Mutations in a nanobody directed at an FAD-binding domain

The binder, a nanobody, covers a surface of strands, loops and a little helix on an FAD-binding domain-containing protein from the Terrabacteria group. All structures and binding changes described here come from computation, not from laboratory measurement.

Target sequence: MRDVGLKRGRLYELMHGGRGLLLDQTGRLSVAGWADRVDHVVDESRELDVPAVLLRPDGHVAWVGEDQQDLRVLLPKWFGAAVS

Starting binder: QVQLVESGGGVVQAGGSLRLSCAASGSGFRILLMAWYRQAPGNVRRLVAAINEDNEPVNYEDSVRGRFTISRDNAENTVSLQMNSLKPEDTAIYYCNVIAVDLGTGNLYSSWGQGTQVTVSS

Predicted starting complex, target first:
């Protein structure tokens, strides 16, 4: 059994850039429109055994879920308007 | 590593109330999210409610909105689910879940309780 790994190791190291983080175990979500502000990490190992978690730049959880439309409604709240 | 113990399940008539509780124990972790999931017979396990470190609920399943309230006591590492106006369709095994950071490695992981049965009779 292994912990869910982030590409660069510790959570704090990934969050230093002032960016949000979507930890996506579904492989079906998109942060298109916010990719300049939100990193998207797909981890299909399912070690968290939850569908997806959106983290704010301060490391606090803003959302958990699996519905793309819910995520699109939520992203502007924390990260501003999409970039088209 | 975190250990979770649920309590508060039982049998109740429709329209009644129950309060579920889950205590997290152990050391070497920081809990980012506490949540309740439920699994009805023949169905997949689904998120019911989740709450973050700031005691801000971050999701409720639509069918429970306005009836269930998630709350968290960070000093006791305890999450609760107050369930009001219960309906037969709320019958399920309810599972406590956390997402935590292992302070030694910095990696995220999740943990689950053993589940507590809630049965709402009509």
């Amino acid at each position: 059994m292994r912990d869910v790994g982030l590409k660069r190791g510790r959570l704090y190291e990934l969050m230093h850039g002032g960016r949000g983080l979507l930890l996506d175990q579904t492989g079906r979500l998109s942060v298109a429109g916010w990719a300049d502000r939100v990193d998207h990490v797909v981890d299909e190992s399912r070690e968290l055994d939850v569908p997806a978690v959106l983290l704010r730049p301060d490391g606090h959880v803003a959302w958990v879920g699996e519905d793309q439309q819910d995520l699109r409604v939520l992203l502007p709240k924390w990260f501003g308007a999409a970039v088209s | 590593q975190v250990q979770l113990v649920e309590s508060g399940g039982g049998v109740v008539q429709a329209g009644g109330s129950l309060r579920l509780s889950c205590a997290a124990s152990g050391s070497g972790f920081r809990i980012l999210l506490m949540a309740w999931y439920r699994q009805a017979p023949g169905n997949v396990r689904r998120l019911v409610a989740a709450i973050n470190e700031d005691n801000e609920p971050v999701n409720y399943e639509d069918s429970v909105r306005g009836r269930f309230t998630i709350s968290r006591d960070n000093a006791e590492n305890t999450v609760s689910l107050q369930m009001n106006s219960l309906k037969p369709e709320d019958t399920a095994i309810y599972y406590c879940n956390v997402i935590a950071v292992d302070l030694g490695t910095g990696n995220l992981y999740s943990s689950w309780g053993q589940g507590t049965q809630v049965t709402v009779s009509s």

Numbering is sequential along each chain and follows no antibody scheme. Initially, the binder's CDR1 loop rests on target V61 and V64, CDR2 meets target R56 and H60 through V64, and CDR3 reaches target L11, L48 and V50. Each trial mutates the running best, which begins as the starting binder.

Trial 1 is N107Y+S110N, in CDR3. Binder N107 grazes target D3, V4, G5 and G9, while S110 packs on target L48 and hydrogen-bonds to its backbone. The short version for this pair: likely no change in binding. Y107 rests on target G5 and R10, and N110 shifts the hydrogen bond to target D49, without evident net benefit.

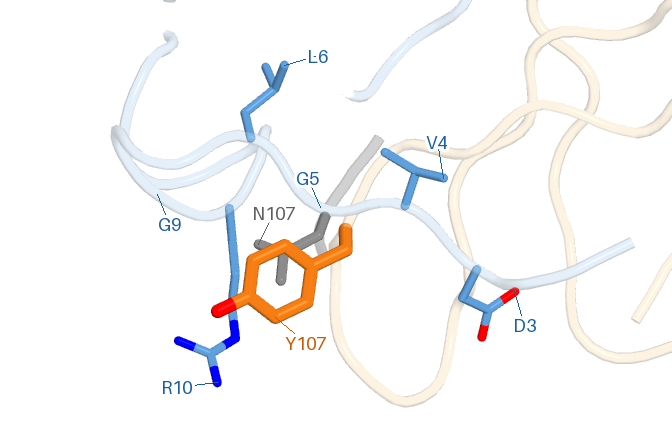
N107Y near target D3 through L6, G9 and R10, with the old side chain gray, the new one orange and target residues blue. Dashes in these pictures mark polar contacts in a single prediction; the text goes by what most predictions agree on, which may be fewer bonds.

Trial 2 is D54L, in CDR2, where the aspartate forms a salt bridge with target R56 and a hydrogen bond with target H60. The change seems to help predicted binding, and it is carried forward. L54 packs on H60, and binder E53 gains a hydrogen bond to that histidine. Leucine may suit the ring better, and it avoids crowding negative charge between binder E53 and E56.

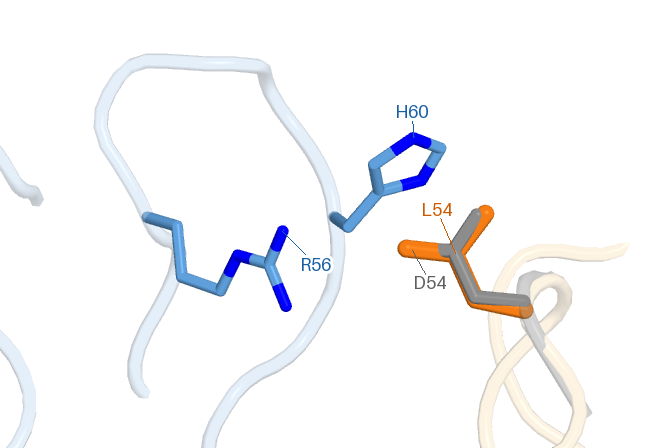
D54L with target R56 and H60.

Trial 3 is T105P, at a CDR3 residue whose backbone hydrogen-bonds to that of target G9. In this variant, modelled binding is about as strong as in the running best. Proline loses the bond and only brushes target R10, suggesting that the bond is dispensable.

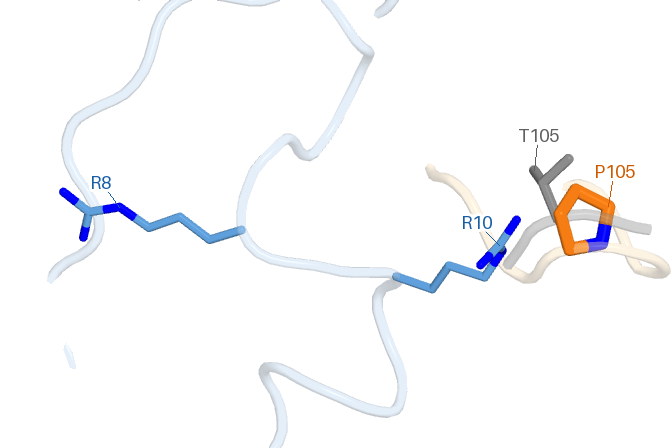
T105P with target R8 and R10.

Trial 4, N107G, removes a side chain from a position lying loosely against target R8, G9, R10 and E47. The short version: binding is likely unchanged. Glycine stays in faint contact with G9 and R10, so the asparagine probably contributes little.

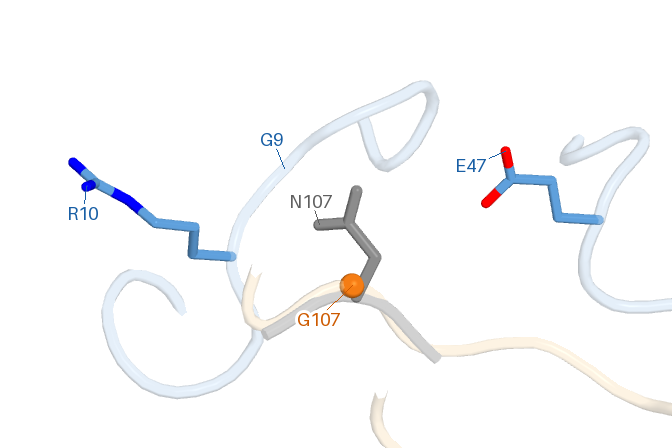
N107G with target G9, R10 and E47.

Trial 5 is G106N, at a CDR3 glycine that now only skims target G9 through Y12. The change seems to do nothing for predicted binding. N106 packs on target R10 and Y12 and makes a backbone hydrogen bond with L11, but these added contacts bring no clear gain.

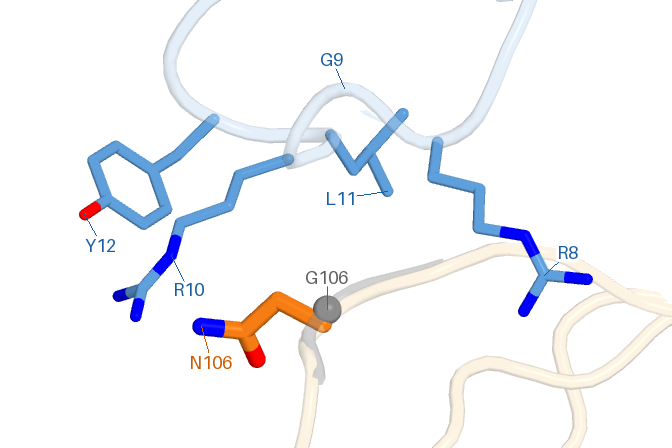
G106N with target R8 through Y12.

Trial 6 is L32V+T105S. Binder L32, in CDR1, lightly touches target G59 and V61, and T105 has its backbone bond to target G9. The variant is predicted to bind about as strongly as the running best. V32 still grazes V61, S105 has no persistent contact, and binder S110 trades hydrogen bonds with target E47 and D49 for one with L48. Both mutated positions appear peripheral.

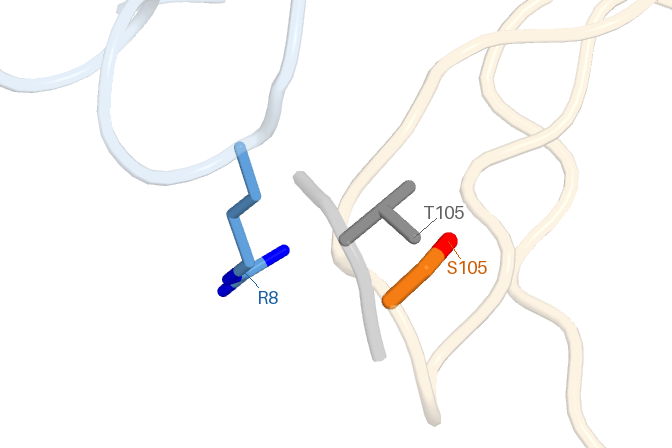
T105S with target R8.

Trial 7 is L32P+E53P. Binder L32 sits at the margin by target G59 and V61, while E53 packs on and hydrogen-bonds to target H60. The short version: likely much worse binding. The model finds no reliable arrangement for the complex. Prolines could distort either loop, and P53 cannot supply the glutamate's hydrogen bond, but the two effects cannot be separated.

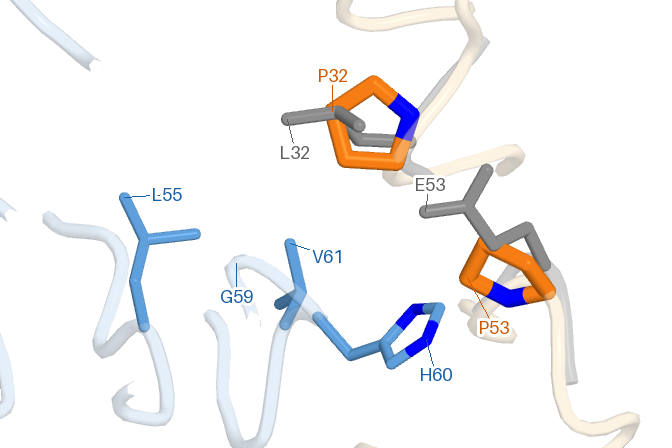
E53P and L32P with target L55, G59, H60 and V61.

Trial 8 is N107R, replacing the asparagine that brushes target R8 through R10 and E47. The change seems to improve predicted binding and joins D54L in the running best. Arginine touches the same residues and target L6, all lightly. Attraction to E47 is conceivable, but the contacts do not explain the gain.

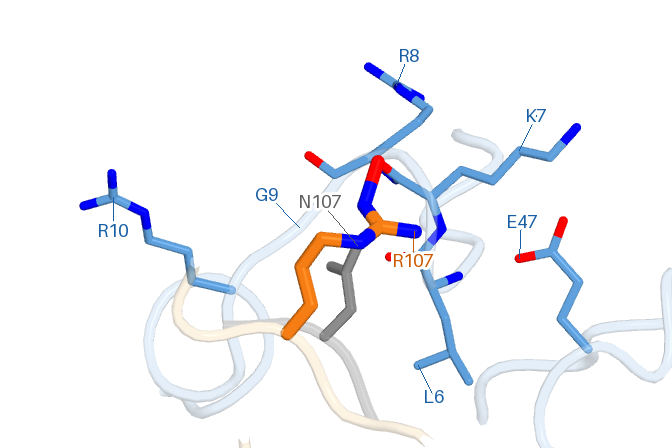
N107R with target L6 through R10 and E47.

Trial 9 is R30H, at a CDR1 position with no stable target contact. Computed binding in this variant matches the running best fairly closely. Histidine makes no lasting contact either, consistent with a position outside the interface.

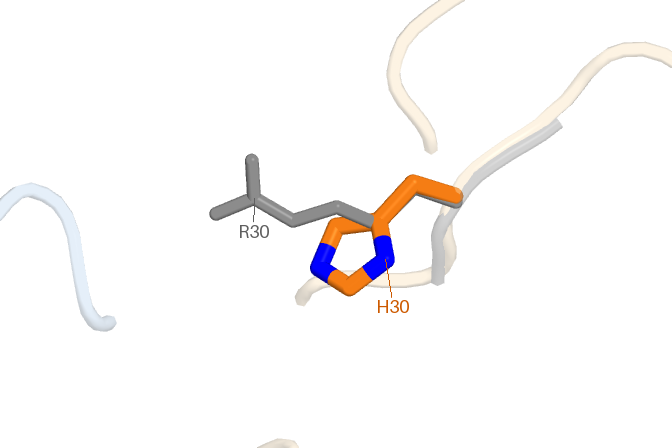
R30H, with no target residue close enough to be drawn.

Trial 10 is R107T, removing the arginine that skims target L6, R8 through R10 and E47. The short version: likely worse binding. Threonine packs on target G5 and R10, much as tyrosine does in trial 1. Closer packing here apparently does not substitute for arginine's reach or charge.

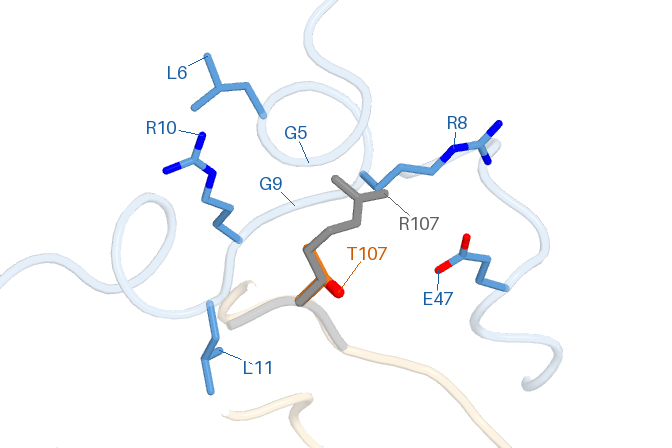
R107T with target G5, L6, R8 through L11 and E47.

Trial 11 is I99V+V101L, in CDR3. Binder I99 packs on target L48 and V50, and V101 just reaches target L11. The pair seems to help binding in the model, and both mutations are kept. The smaller V99 retains V50, while the longer L101 packs on L11. This may fit the nonpolar patch better, although neither mutation can be credited alone.

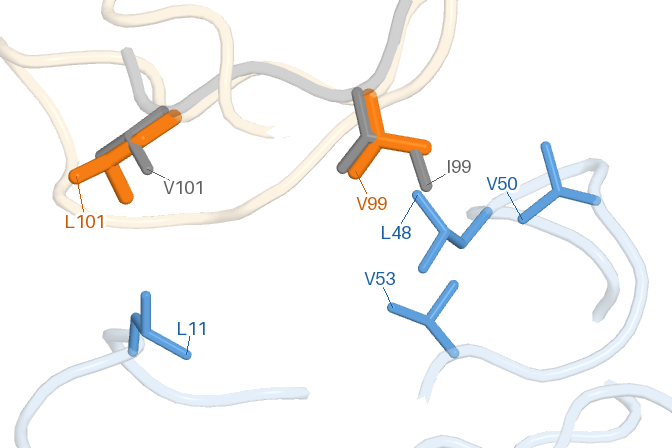
I99V and V101L with target L11, L48, V50 and V53.

Trial 12 is L33I, at a CDR1 leucine resting on target V61 and V64. In this variant, predicted binding is weaker than in the running best. Isoleucine keeps both contacts and adds target V53, but the binder's framework loses a set of interactions: Y37 packing on target P51, the R45 salt bridge to target D49, and L47 packing on target V64. Branching nearer the backbone may alter how the binder sits.

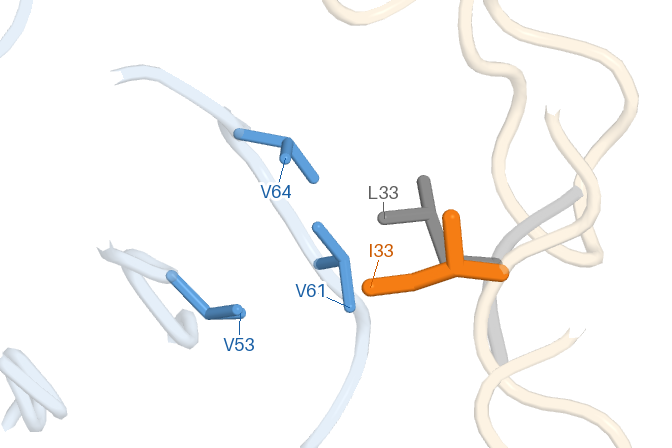
L33I with target V53, V61 and V64.

Trial 13 is V99Q, at the valine packed on target V50. The short version: likely far worse binding. Glutamine still touches V50, but the same framework interactions disappear. A polar amide is probably costly to bury against this nonpolar spot.

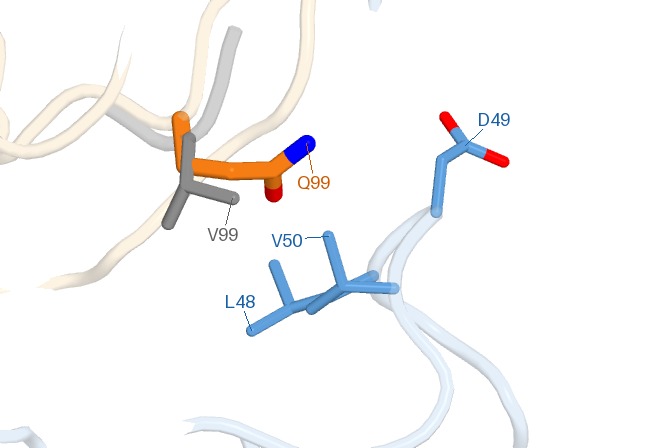
V99Q with target L48, D49 and V50.

Trial 14, L54D, returns aspartate in place of the leucine lying on target H60. The change seems to hurt predicted binding badly. D54 regains its salt bridge to target R56 and hydrogen bond to H60, while binder E53 loses its bond to H60 and the Y37 and R45 interactions go. As in trial 2, the aspartate's polar contacts appear not to repay their cost.

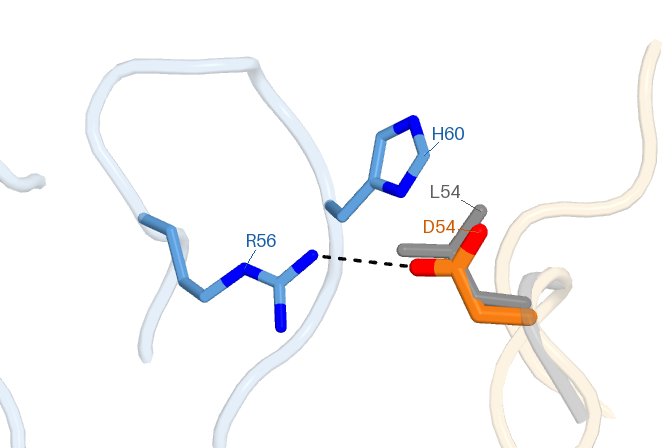
L54D with target R56 and H60.

Trial 15 is N59T, at a CDR2 asparagine that hydrogen-bonds to the backbone of target V64. The variant's modelled binding is much weaker than that of the running best. Threonine keeps the bond, yet the Y37, R45 and L47 interactions are lost. Its shorter side chain may satisfy the bond only by shifting the binder.

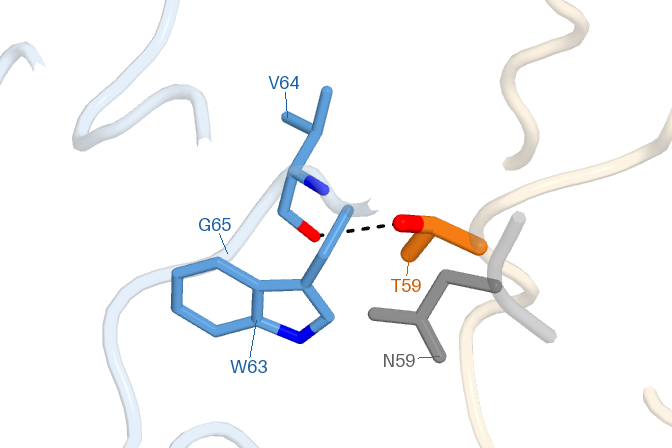
N59T with target W63, V64 and G65.

Trial 16 is S110N alone, at the serine hydrogen-bonded to the backbone of target D49. The short version: binding is likely much worse. Asparagine retains the bond and packs on target L48 and D49, but those framework interactions again give way. The mutation is tolerated alongside N107Y in trial 1, so the cost of its extra bulk may depend on the surrounding residues.

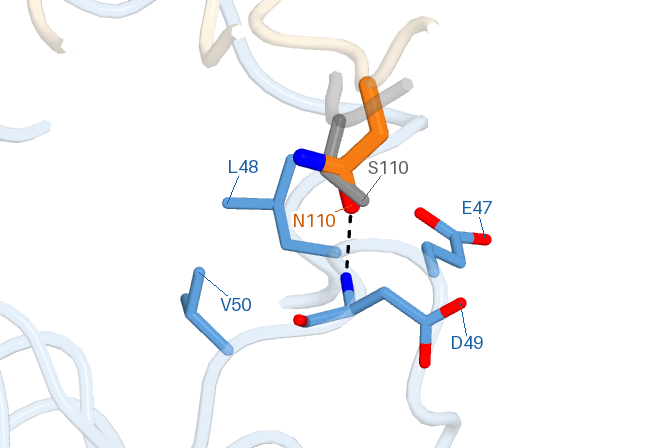
S110N with target E47 through V50.

Trial 17 is E53H+S110W. Binder E53 packs on and hydrogen-bonds to target H60, and S110 bonds to the backbone of target D49. The pair seems to damage predicted binding severely. No dependable binding geometry emerges. Tryptophan may be too large for serine's site, though the loss of the glutamate could also be responsible.

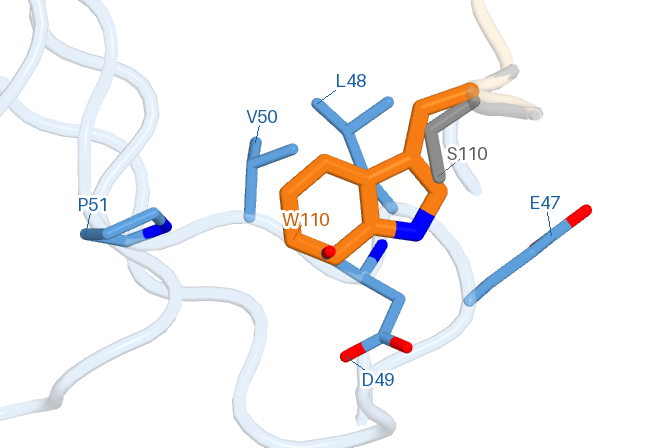
S110W, with the variant laid onto the earlier design's pose, beside target E47 through P51.

Trial 18 is L108F, at a CDR3 leucine that packs on target L11 and hydrogen-bonds through its backbone to target R8. This variant is expected to bind more weakly than the running best. Phenylalanine reaches target L23 and L55 as well as L11, but binder L101 and G106 lose their contacts with L11, and R107 lifts off target G9. The larger ring probably displaces its neighbors.

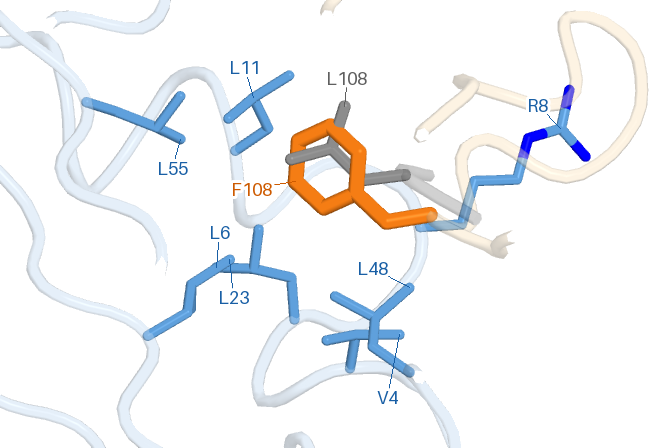
L108F with target V4, L6, R8, L11, L23, L48 and L55.

The best design overall is that of trial 11, carrying D54L+I99V+V101L+N107R. It is predicted to bind far better than the starting binder, and its interface is modelled with confidence.

Final binder: QVQLVESGGGVVQAGGSLRLSCAASGSGFRILLMAWYRQAPGNVRRLVAAINELNEPVNYEDSVRGRFTISRDNAENTVSLQMNSLKPEDTAIYYCNVVALDLGTGRLYSSWGQGTQVTVSS

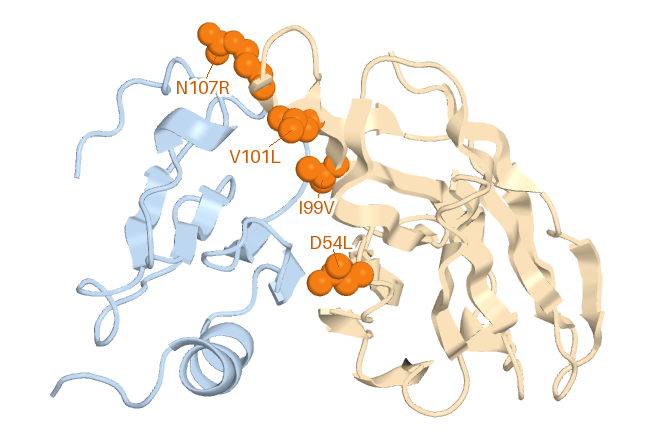
The whole final complex, with the target pale blue, the binder pale orange and side chains that differ from the start as orange spheres.

Against this target, the predictions favor aliphatic side chains of closely matched size: binder L33 on target V61 and V64, V99 on target V50, and L101 and L108 on target L11. Around target H60 they favor leucine at binder position 54 beside E53, with binder E56 supplying the salt bridge to target R56. Binder N52, N59 and the small S110 hydrogen-bond to the target backbone at V61, V64 and D49, respectively. Arginine is preferred at binder position 107, where in the final model it bonds to the backbone of target R8 and packs on G9. The framework completes the interface through Y37, R45 and L47, whose contacts are missing in several weaker variants.

Binder positions 30, 105 and 106 tolerate the substitutions tried. The predictions argue against aspartate at 54, glutamine at 99, branching near the backbone at 33 or 59, extra bulk at 108 or 110, and paired prolines at 32 and 53. They favor a new contact only where it leaves the rest of the interface seated.